# Mutational analysis of a minibinder against an archaeal TrmB domain protein

The target is the transcription regulator TrmB N-terminal domain-containing protein from a Thermoproteota archaeon.

Target sequence: MNLPKTLSEKLFASIEEILKLPKSAIYILQVLSKEKEATIEKLMELANISRRTAHECLKKMRDYGLVKRKASEIEGRLRYVYFLAPLPEIIEVLRKTLQRKLKNLEELQKRLGDEQNE

Starting binder sequence: MTEKMKQALLEIYRDAVEYEGNPDDIDKEEVFYVIGRMVLRKYGKYSPEEMEREIQENVEELKKLLAQ

Predicted complex (target, then binder):
């Protein structure tokens, strides 16, 4: 994915804030915004994180729908390569999360109004 | 299917699981297909039609070997 630097920074800040992702996950997203795809070892190297941290963050980001992977043949071995989900999909994940948070707040507001009238 | 091919199927799978560090986080359908194709490319010479059939045979064999 090739995004202008300023837009990428705004997107990743939004992701971190809305989804409360750890910094290591944001480092992985930053690497993937510059690389087309990467193995876990490449991510460990470029984001300067342990294998365990990379696995945990990648699993979480895949569960959210921010990152995808595919099985590939690399030098006669099977390896997963990771890549960013398409930008529209990432934005939709964020939009749905914000909608859920807004709905929950509106329900709280309604309950508070009901208790005042009781 | 030769013993050499069966061992290659297992070795590729076990190497991938070790590399990823979590066998439960493996998309078996995708992974078995790719492994089946890798072994077939290394040891087989087939037409396109035969290739898909033989890949599925390798997929089924790998499932069988892992269930043992």
């Amino acid at each position: 994915m090739n995004l202008p630097k300023t837009l990428s920074e705004k997107l990743f800040a939004s992701i971190e804030e809305i989804l409360k992702l750890p910094k290591s996950a944001i480092y992985i997203l930053q690497v993937l915004s510059k690389e087309k795809e990467a193995t876990i070892e490449k991510l460990m190297e470029l984001a300067n994180i342990s294998r365990r941290t990379a696995h945990e963050c990648l699993k979480k980001m895949r569960d959210y729908g921010l990152v995808k992977r595919k099985a590939s043949e690399i030098e006669g071995r099977l390896r997963y390569v990771y890549f960013l989900a398409p930008l529209p999909e990432i934005i939709e994940v964020l939009r749905k999360t914000l909608q859920r948070k807004l709905k929950n707040l509106e329900e709280l507001q309604k309950r508070l109004g009901d208790e005042q009238n009781e | 299917m030769t013993e050499k091919m069966k061992q290659a199927l297992l070795e590729i799978y076990r190497d991938a699981v070790e590399y990823e560090g979590n066998p439960d986080d493996i998309d078996k359908e995708e992974v078995f297909y790719v492994i089946g194709r890798m072994v077939l490319r290394k040891y087989g010479k087939y037409s396109p039609e035969e290739m898909e059939r033989e890949i599925q045979e390798n997929v089924e064999e790998l499932k069988k070997l892992l269930a043992q």

All structures and binding effects described here are computed predictions, and none is an experimental measurement.

Trial 1. A16Q+E30Y is predicted to be strongly deleterious relative to the starting design. In that design, Ala16 on the binder's first helix rests against the target's Leu78, while Glu30 on the second helix lies against the target's Lys70 and Ala71 and hydrogen-bonds to the Ala71 backbone. The variant cannot be placed reliably on the target, so its contacts are unknown. Either a polar glutamine beside a leucine or a bulky ring in place of the glutamate could be responsible. The starting design is kept.

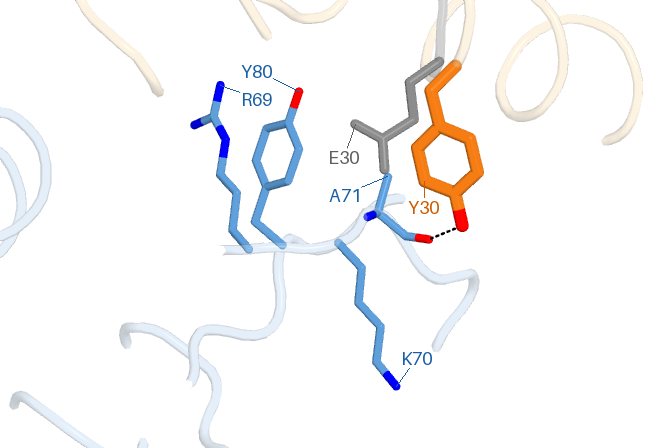
E30Y near the target's Arg69, Lys70, Ala71 and Tyr80, with the old side chain in gray, the new one in orange and target residues in blue. Throughout, dashed lines are the polar contacts of just the one model drawn; the description keeps to bonds found in a majority of the models.

Trial 2. E30F, made alone, also ranks far worse and yields no trustworthy binding arrangement. Phenylalanine cannot accept the hydrogen bond that the binder's Glu30 makes with the target strand at Ala71, and its ring may fit poorly there. This suggests that the aromatic residue at position 30 could have been enough to cause the previous result. The mutation is discarded.

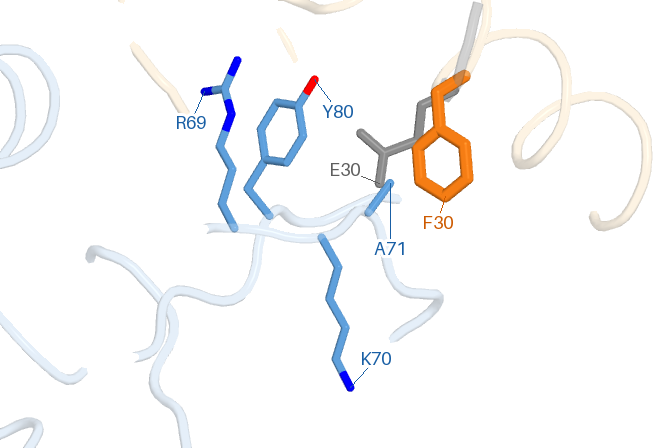
E30F beside the target's Arg69, Lys70, Ala71 and Tyr80.

Trial 3. The calculation treats I12T as neutral. Position 12, on the binder's first helix, only grazes the target's Leu78 as either isoleucine or threonine, which probably explains why a smaller, more polar residue is tolerated. Nearby, the binder's Tyr19 gains a hydrogen bond to the target's Thr39 and its Asp15 settles against Arg77, while its Glu30 slips off Lys70. These shifts bring no net advantage, and Ile12 stays.

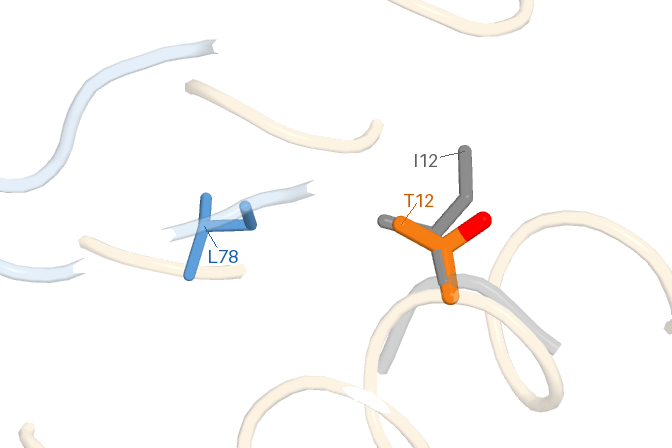
I12T and the target's Leu78.

Trial 4. E20R is heavily disfavored by the calculation. Glu20, on the binder's first helix, lies against the target's Tyr80 and uses its own backbone to hydrogen-bond with His55. With arginine there, the model finds no dependable placement for the binder. This face of the target is rich in basic residues, including Lys59, Arg62 and Arg69, so a long, positively charged side chain is plausibly repelled or crowded. The starting design remains the best design so far.

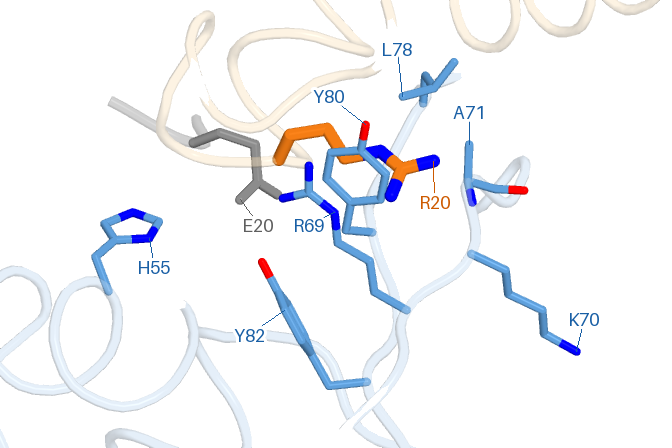
E20R laid onto the earlier design's pose, with the target's His55, Arg69, Leu78, Tyr80 and Tyr82 among the residues drawn.

Trial 5. D15E+Y19E, a pair of mutations on the first helix, ranks worse. The binder's Asp15 forms salt bridges with the target's Arg77 and Arg79, whereas Glu15 keeps only the one to Arg77. The binder's Tyr19 lies across the target's Ile40, Glu41 and Arg79, with a backbone hydrogen bond to Arg51. Glu19 pairs with Arg79 and redirects its backbone bond to His55, but it gives up the ring's packing and brings a negative charge close to the target's Glu41. Lost packing and repulsion are likely costs, although the effects of the two mutations cannot be separated. Neither is retained.

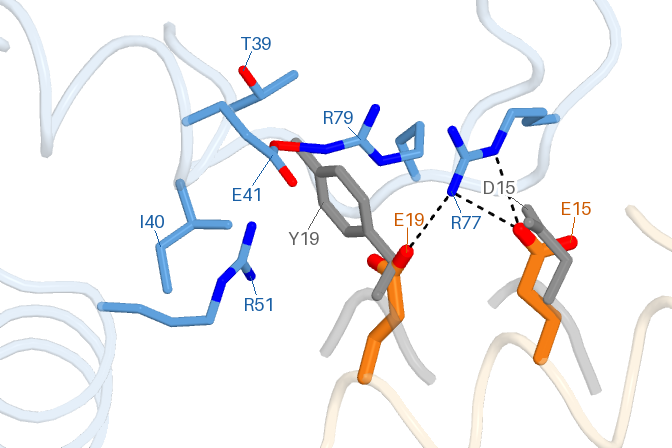
D15E+Y19E among the target's Thr39, Ile40, Glu41, Arg51, Arg77 and Arg79.

Trial 6. A16F is predicted to be beneficial. Where the binder's alanine reaches only the target's Leu78, phenylalanine extends along the strand over Leu78, Arg79 and Tyr80. The binder's Asp27 also gains a side-chain hydrogen bond to Tyr80, and its Val31 comes into contact with the same residue. The ring appears to fill space that the methyl group left empty, covering a largely nonpolar surface. This variant becomes the best design so far.

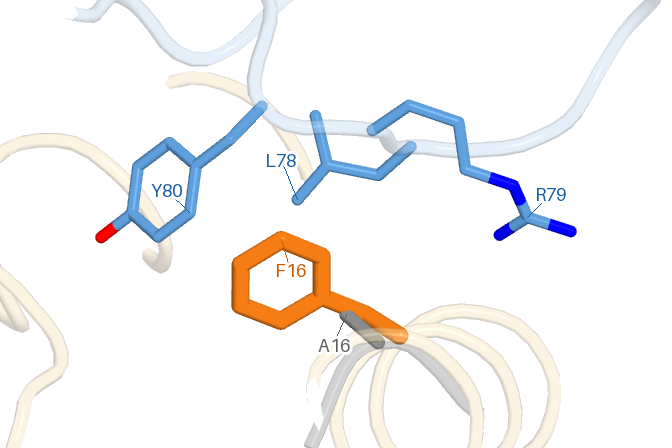
A16F against the target's Leu78, Arg79 and Tyr80.

Trial 7. D27L+M38Y ranks far below the Phe16 design. Asp27, in the loop between the binder's first and second helices, forms a salt bridge with the target's Arg69 and hydrogen-bonds to Tyr80 through both backbone and side chain. Met38, on the binder's second helix, lies against the target's Glu73, Arg77 and Leu78. No reliable complex emerges for the variant. Leucine cannot make the aspartate's polar side-chain interactions, and tyrosine is bulkier and stiffer than methionine, but this trial cannot apportion the loss. Both mutations are dropped.

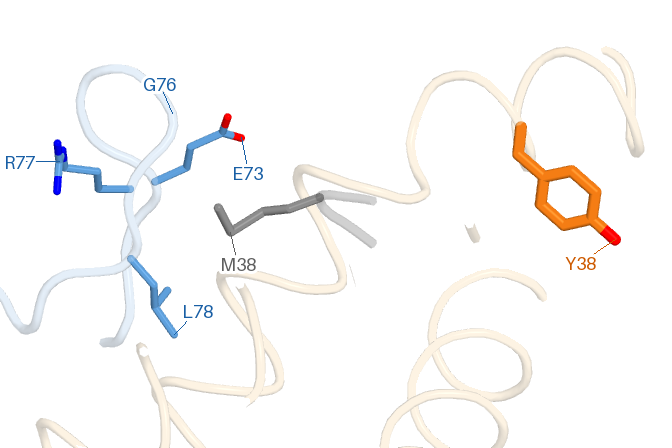
M38Y laid onto the earlier design's pose, near the target's Glu73, Gly76, Arg77 and Leu78.

Trial 8. The calculation disfavors F16I. Isoleucine touches the same target residues as phenylalanine, Leu78, Arg79 and Tyr80, so the identity of the partners does not explain the difference. The binder's Glu20 does shift, exchanging a hydrogen bond to the Tyr80 backbone for one to the target's Tyr82. A reasonable inference is that a shorter, branched side chain covers this surface less well than a flat ring, and that hydrophobicity alone is insufficient. Phe16 is kept.

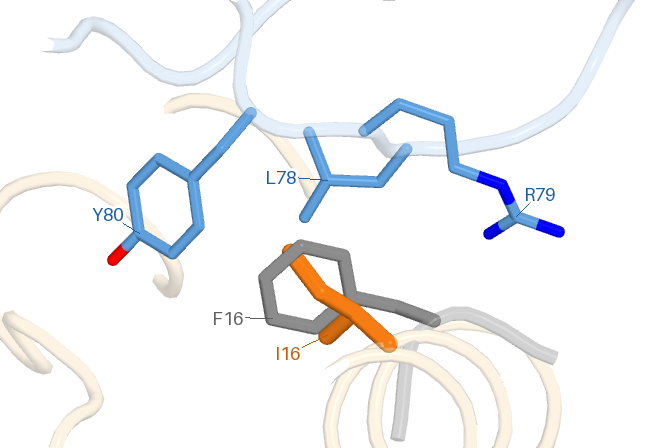
F16I against the target's Leu78, Arg79 and Tyr80.

Trial 9. D27E leaves the ranking essentially unchanged. The longer acid in the binder's loop preserves the salt bridge to the target's Arg69 and the side-chain hydrogen bond to Tyr80, and it additionally reaches Arg62 and leans on Tyr80. However, its backbone bond to Tyr80 disappears, and the binder's Asp25 moves off the target's Lys59. The gains and losses seem to cancel, so Asp27 remains.

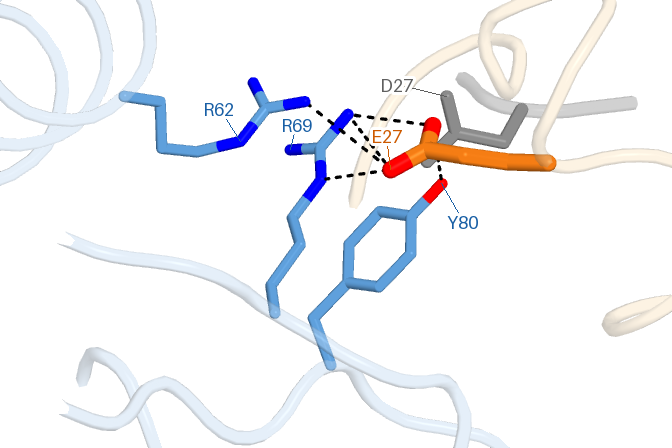
D27E with the target's Arg62, Arg69 and Tyr80.

Trial 10. F16Y+D27E is predicted to be strongly deleterious. The binder's Tyr16 still lies over the target's Leu78, Arg79 and Tyr80, but Glu27 now holds only a backbone hydrogen bond to Tyr80 and has no salt bridge. The binder's Glu20 and Val31 both lose contact with Tyr80. Because D27E alone is neutral, the loss points to Tyr16 or to the combination. The added hydroxyl may be hard to accommodate and may disturb the residues gathered around Tyr80. The pair is not carried forward.

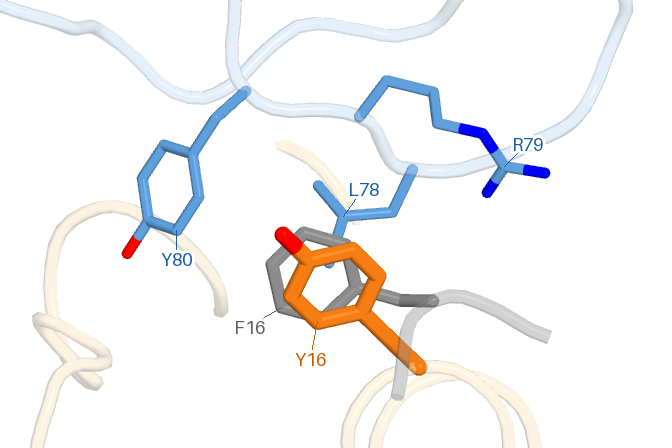
F16Y against the target's Leu78, Arg79 and Tyr80.

Trial 11. F16Q ranks worse than the best design so far. Glutamine retains contact with the target's Leu78 but not with Arg79 or Tyr80. The binder also loses the salt bridge from its Asp15 to Arg79, the hydrogen bond from its Glu20 to the Tyr80 backbone, and the packing of its Tyr19 on Ile40. New hydrogen bonds from Tyr19 to the target's Glu41 and Arg51 apparently do not compensate. A flexible, polar side chain seems a poor substitute for the nonpolar ring, and Phe16 again stays.

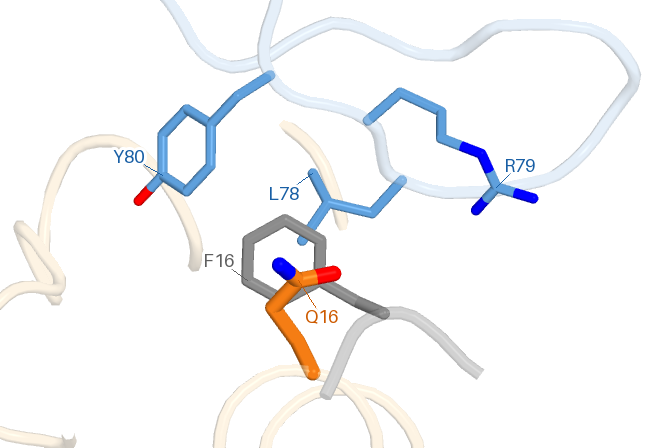
F16Q beside the target's Leu78, Arg79 and Tyr80.

Trial 12. V31A+M38Y, both on the binder's second helix, is predicted to be neutral. Val31 rests on the target's Leu78 and Tyr80, whereas alanine merely brushes Leu78. Tyr38 keeps the methionine's contact with the target's Glu73 but trades Arg77 and Leu78 for Gly76. Elsewhere, the binder's Ile12 and Val34 gain contact with the target's Arg77 and Ser72, respectively, while its Asp27 loses its side-chain interactions with Arg69 and Tyr80. Tyr38 is thus tolerated in this setting, which hints that Leu27 was the greater problem in trial 7, although D27L is not examined alone. Neither mutation is adopted.

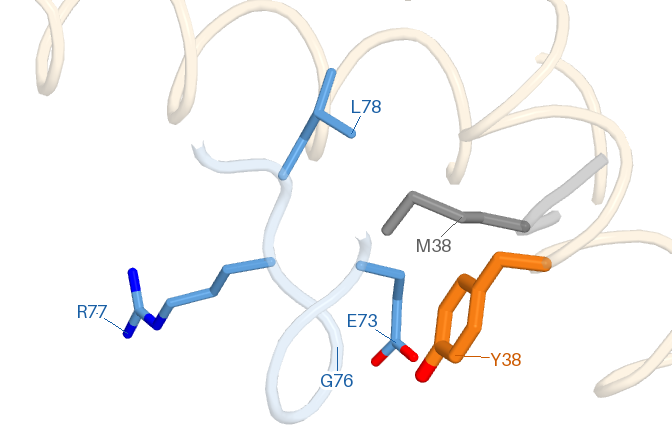
M38Y with the target's Glu73, Gly76, Arg77 and Leu78.

Trial 13. E20L is neither favored nor disfavored by the calculation. Leucine gives up the glutamate's hydrogen bonds to the target's His55 and the Tyr80 backbone, yet still lies against Tyr80. The binder's Tyr19 exchanges its contacts with the target's Ile40 and Arg51 for a hydrogen bond to Glu41, and the binder's Asp25 leaves Lys59. Position 20 therefore seems not to require a negative charge, provided that its side chain can sit against Tyr80. With no gain, Glu20 is retained.

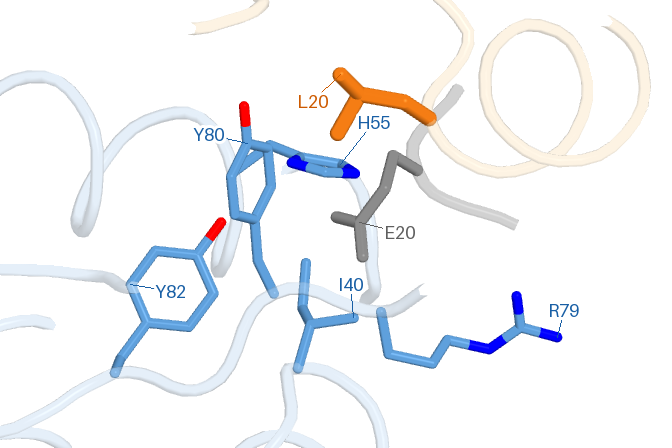
E20L among the target's Ile40, His55, Arg79, Tyr80 and Tyr82.

Trial 14. I26F+E57K ranks better. In the binder's loop, Ile26 makes only glancing contact with the target's Arg69 and Tyr80, whereas Phe26 sits against Tyr80. Position 57, on the binder's third helix, has no persistent contact with the target as either glutamate or lysine. The new aromatic packing is the more visible explanation, but an indirect effect of the charge reversal cannot be excluded. Both mutations are carried into the new best design so far.

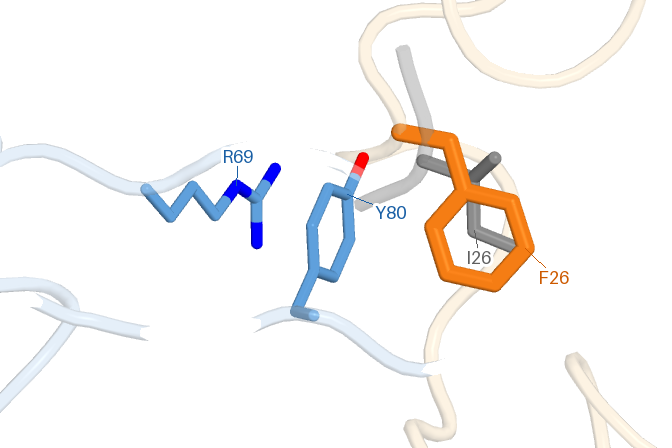
I26F with the target's Arg69 and Tyr80.

Trial 15. Q7E has no appreciable predicted effect. Position 7, early in the binder's first helix, stays clear of the target before and after the mutation. The added negative charge presumably lies too far from the target's basic residues to matter, and Gln7 is left in place.

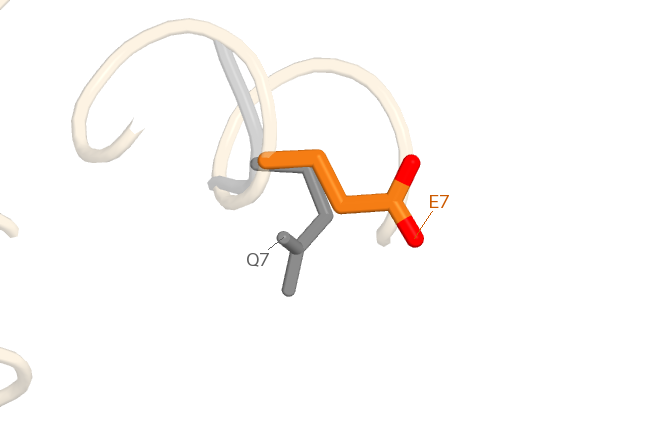
Q7E, with no target residue near enough to be drawn.

Trial 16. K4E is likewise predicted to be neutral. Neither lysine nor glutamate engages the target from this position near the start of the binder's first helix. The salt bridge between the binder's Arg41 and the target's Glu73 disappears without an evident penalty, suggesting that it contributes little. The mutation is not kept.

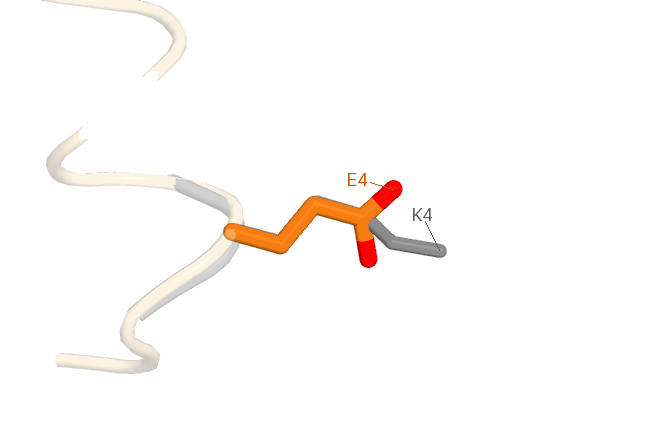
K4E, with no target residue within drawing range.

Trial 17. The calculation favors L40V. Position 40, on the binder's second helix, makes no lasting contact with the target as leucine or as valine, and the only change at the interface is the loss of the salt bridge from the binder's Arg41 to the target's Glu73. The contacts do not explain the improvement, which might arise from packing within the binder. The Val40 variant becomes the best design so far.

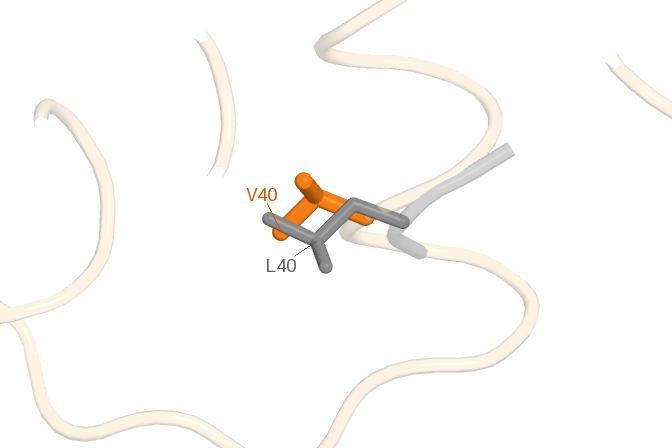
L40V, shown without target residues because none lies close enough.

Trial 18. E20A is predicted to be deleterious. Alanine loses the glutamate's hydrogen bonds to the target's His55 and the Tyr80 backbone, as well as its packing against Tyr80. The binder's Tyr19 and Asp25 rearrange just as they do with leucine in trial 13, and its Val31 gains contact with the target's Leu78. Although the two variants have different parents, the comparison suggests that leucine is tolerated because it still covers Tyr80, which a methyl group cannot reach. Glu20 stays.

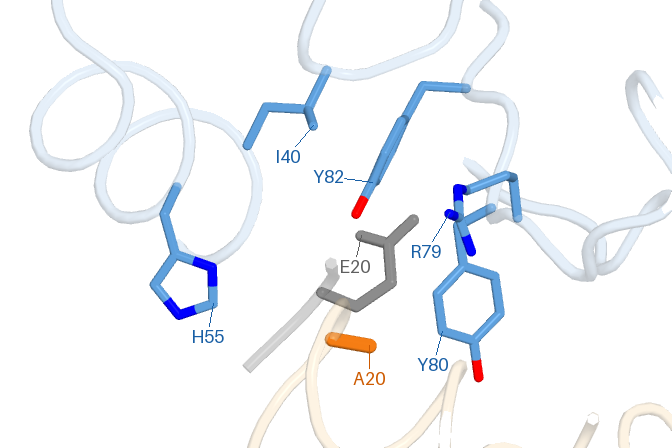
E20A among the target's Ile40, His55, Arg79, Tyr80 and Tyr82.

Trial 19. E30D ranks worse. Aspartate preserves the charge at this position on the binder's second helix but is shorter by one methylene group. It loses the hydrogen bond to the target's Ala71 backbone and the contact with Lys70, and it only skims Ala71. Together with the aromatic substitutions, this implies that the site needs a hydrogen-bond acceptor with the reach of glutamate. The mutation is not adopted.

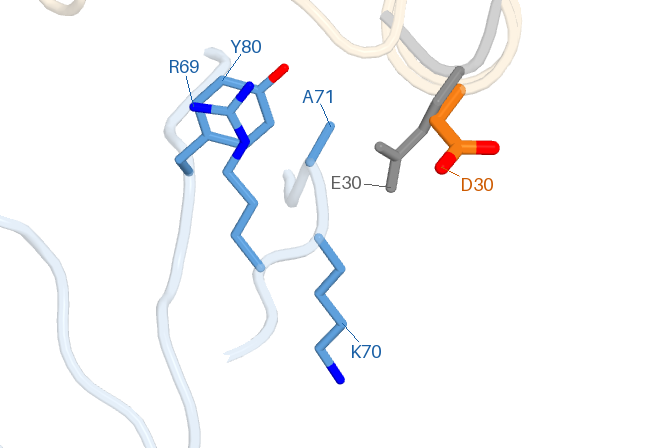
E30D beside the target's Arg69, Lys70, Ala71 and Tyr80.

The best design overall is that of trial 17, which carries A16F+I26F+L40V+E57K. It ranks far better than the starting design, and its interface is predicted with confidence.

Final binder sequence: MTEKMKQALLEIYRDFVEYEGNPDDFDKEEVFYVIGRMVVRKYGKYSPEEMEREIQKNVEELKKLLAQ

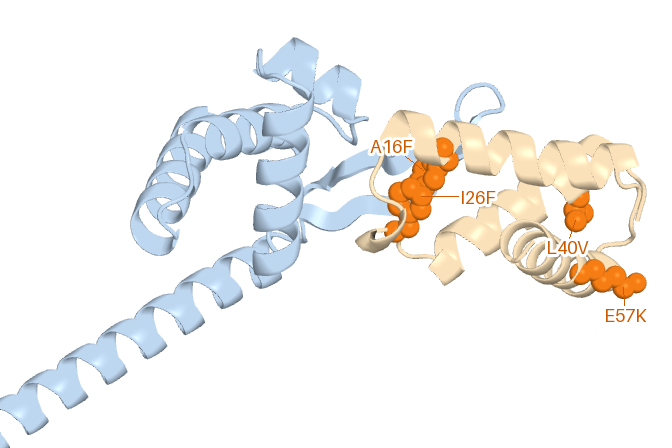
The whole final complex, with the target in pale blue, the binder in pale orange and the side chains that differ from the start as orange spheres.

The predictions favor a binder that covers the target's strand from Leu78 to Tyr80 with well-fitted nonpolar side chains. At binder position 16, phenylalanine is preferred to alanine, isoleucine and glutamine, and tyrosine fares poorly in the one combination tried. Phe26 adds packing on Tyr80, though its benefit is seen only together with Lys57. Binder position 20 needs a side chain that reaches Tyr80, such as glutamate or leucine, and alanine and especially arginine are best avoided. On the binder's second helix, Val34, Ile35 and Met38 complete the cover of Leu78, with some apparent latitude at position 38.

Around this core, the favored designs meet the target's basic residues with acids: the binder's Asp15 pairs with Arg77 and Arg79, Asp25 with Arg62 and Arg69, and Asp27 with Arg69. Glutamate can also serve at position 27, whereas leucine is suspect. The binder's Glu30 is best kept for its hydrogen bond to the Ala71 backbone, since both a shorter acid and an aromatic ring are disfavored. The binder's Tyr19 covers the target's Ile40, Glu41 and Arg79, and an acid there risks repulsion from Glu41. The mutations tried at binder positions 4, 7 and 12 make little predicted difference, while the preference for Val40 shows that a position away from the interface can still influence the calculation.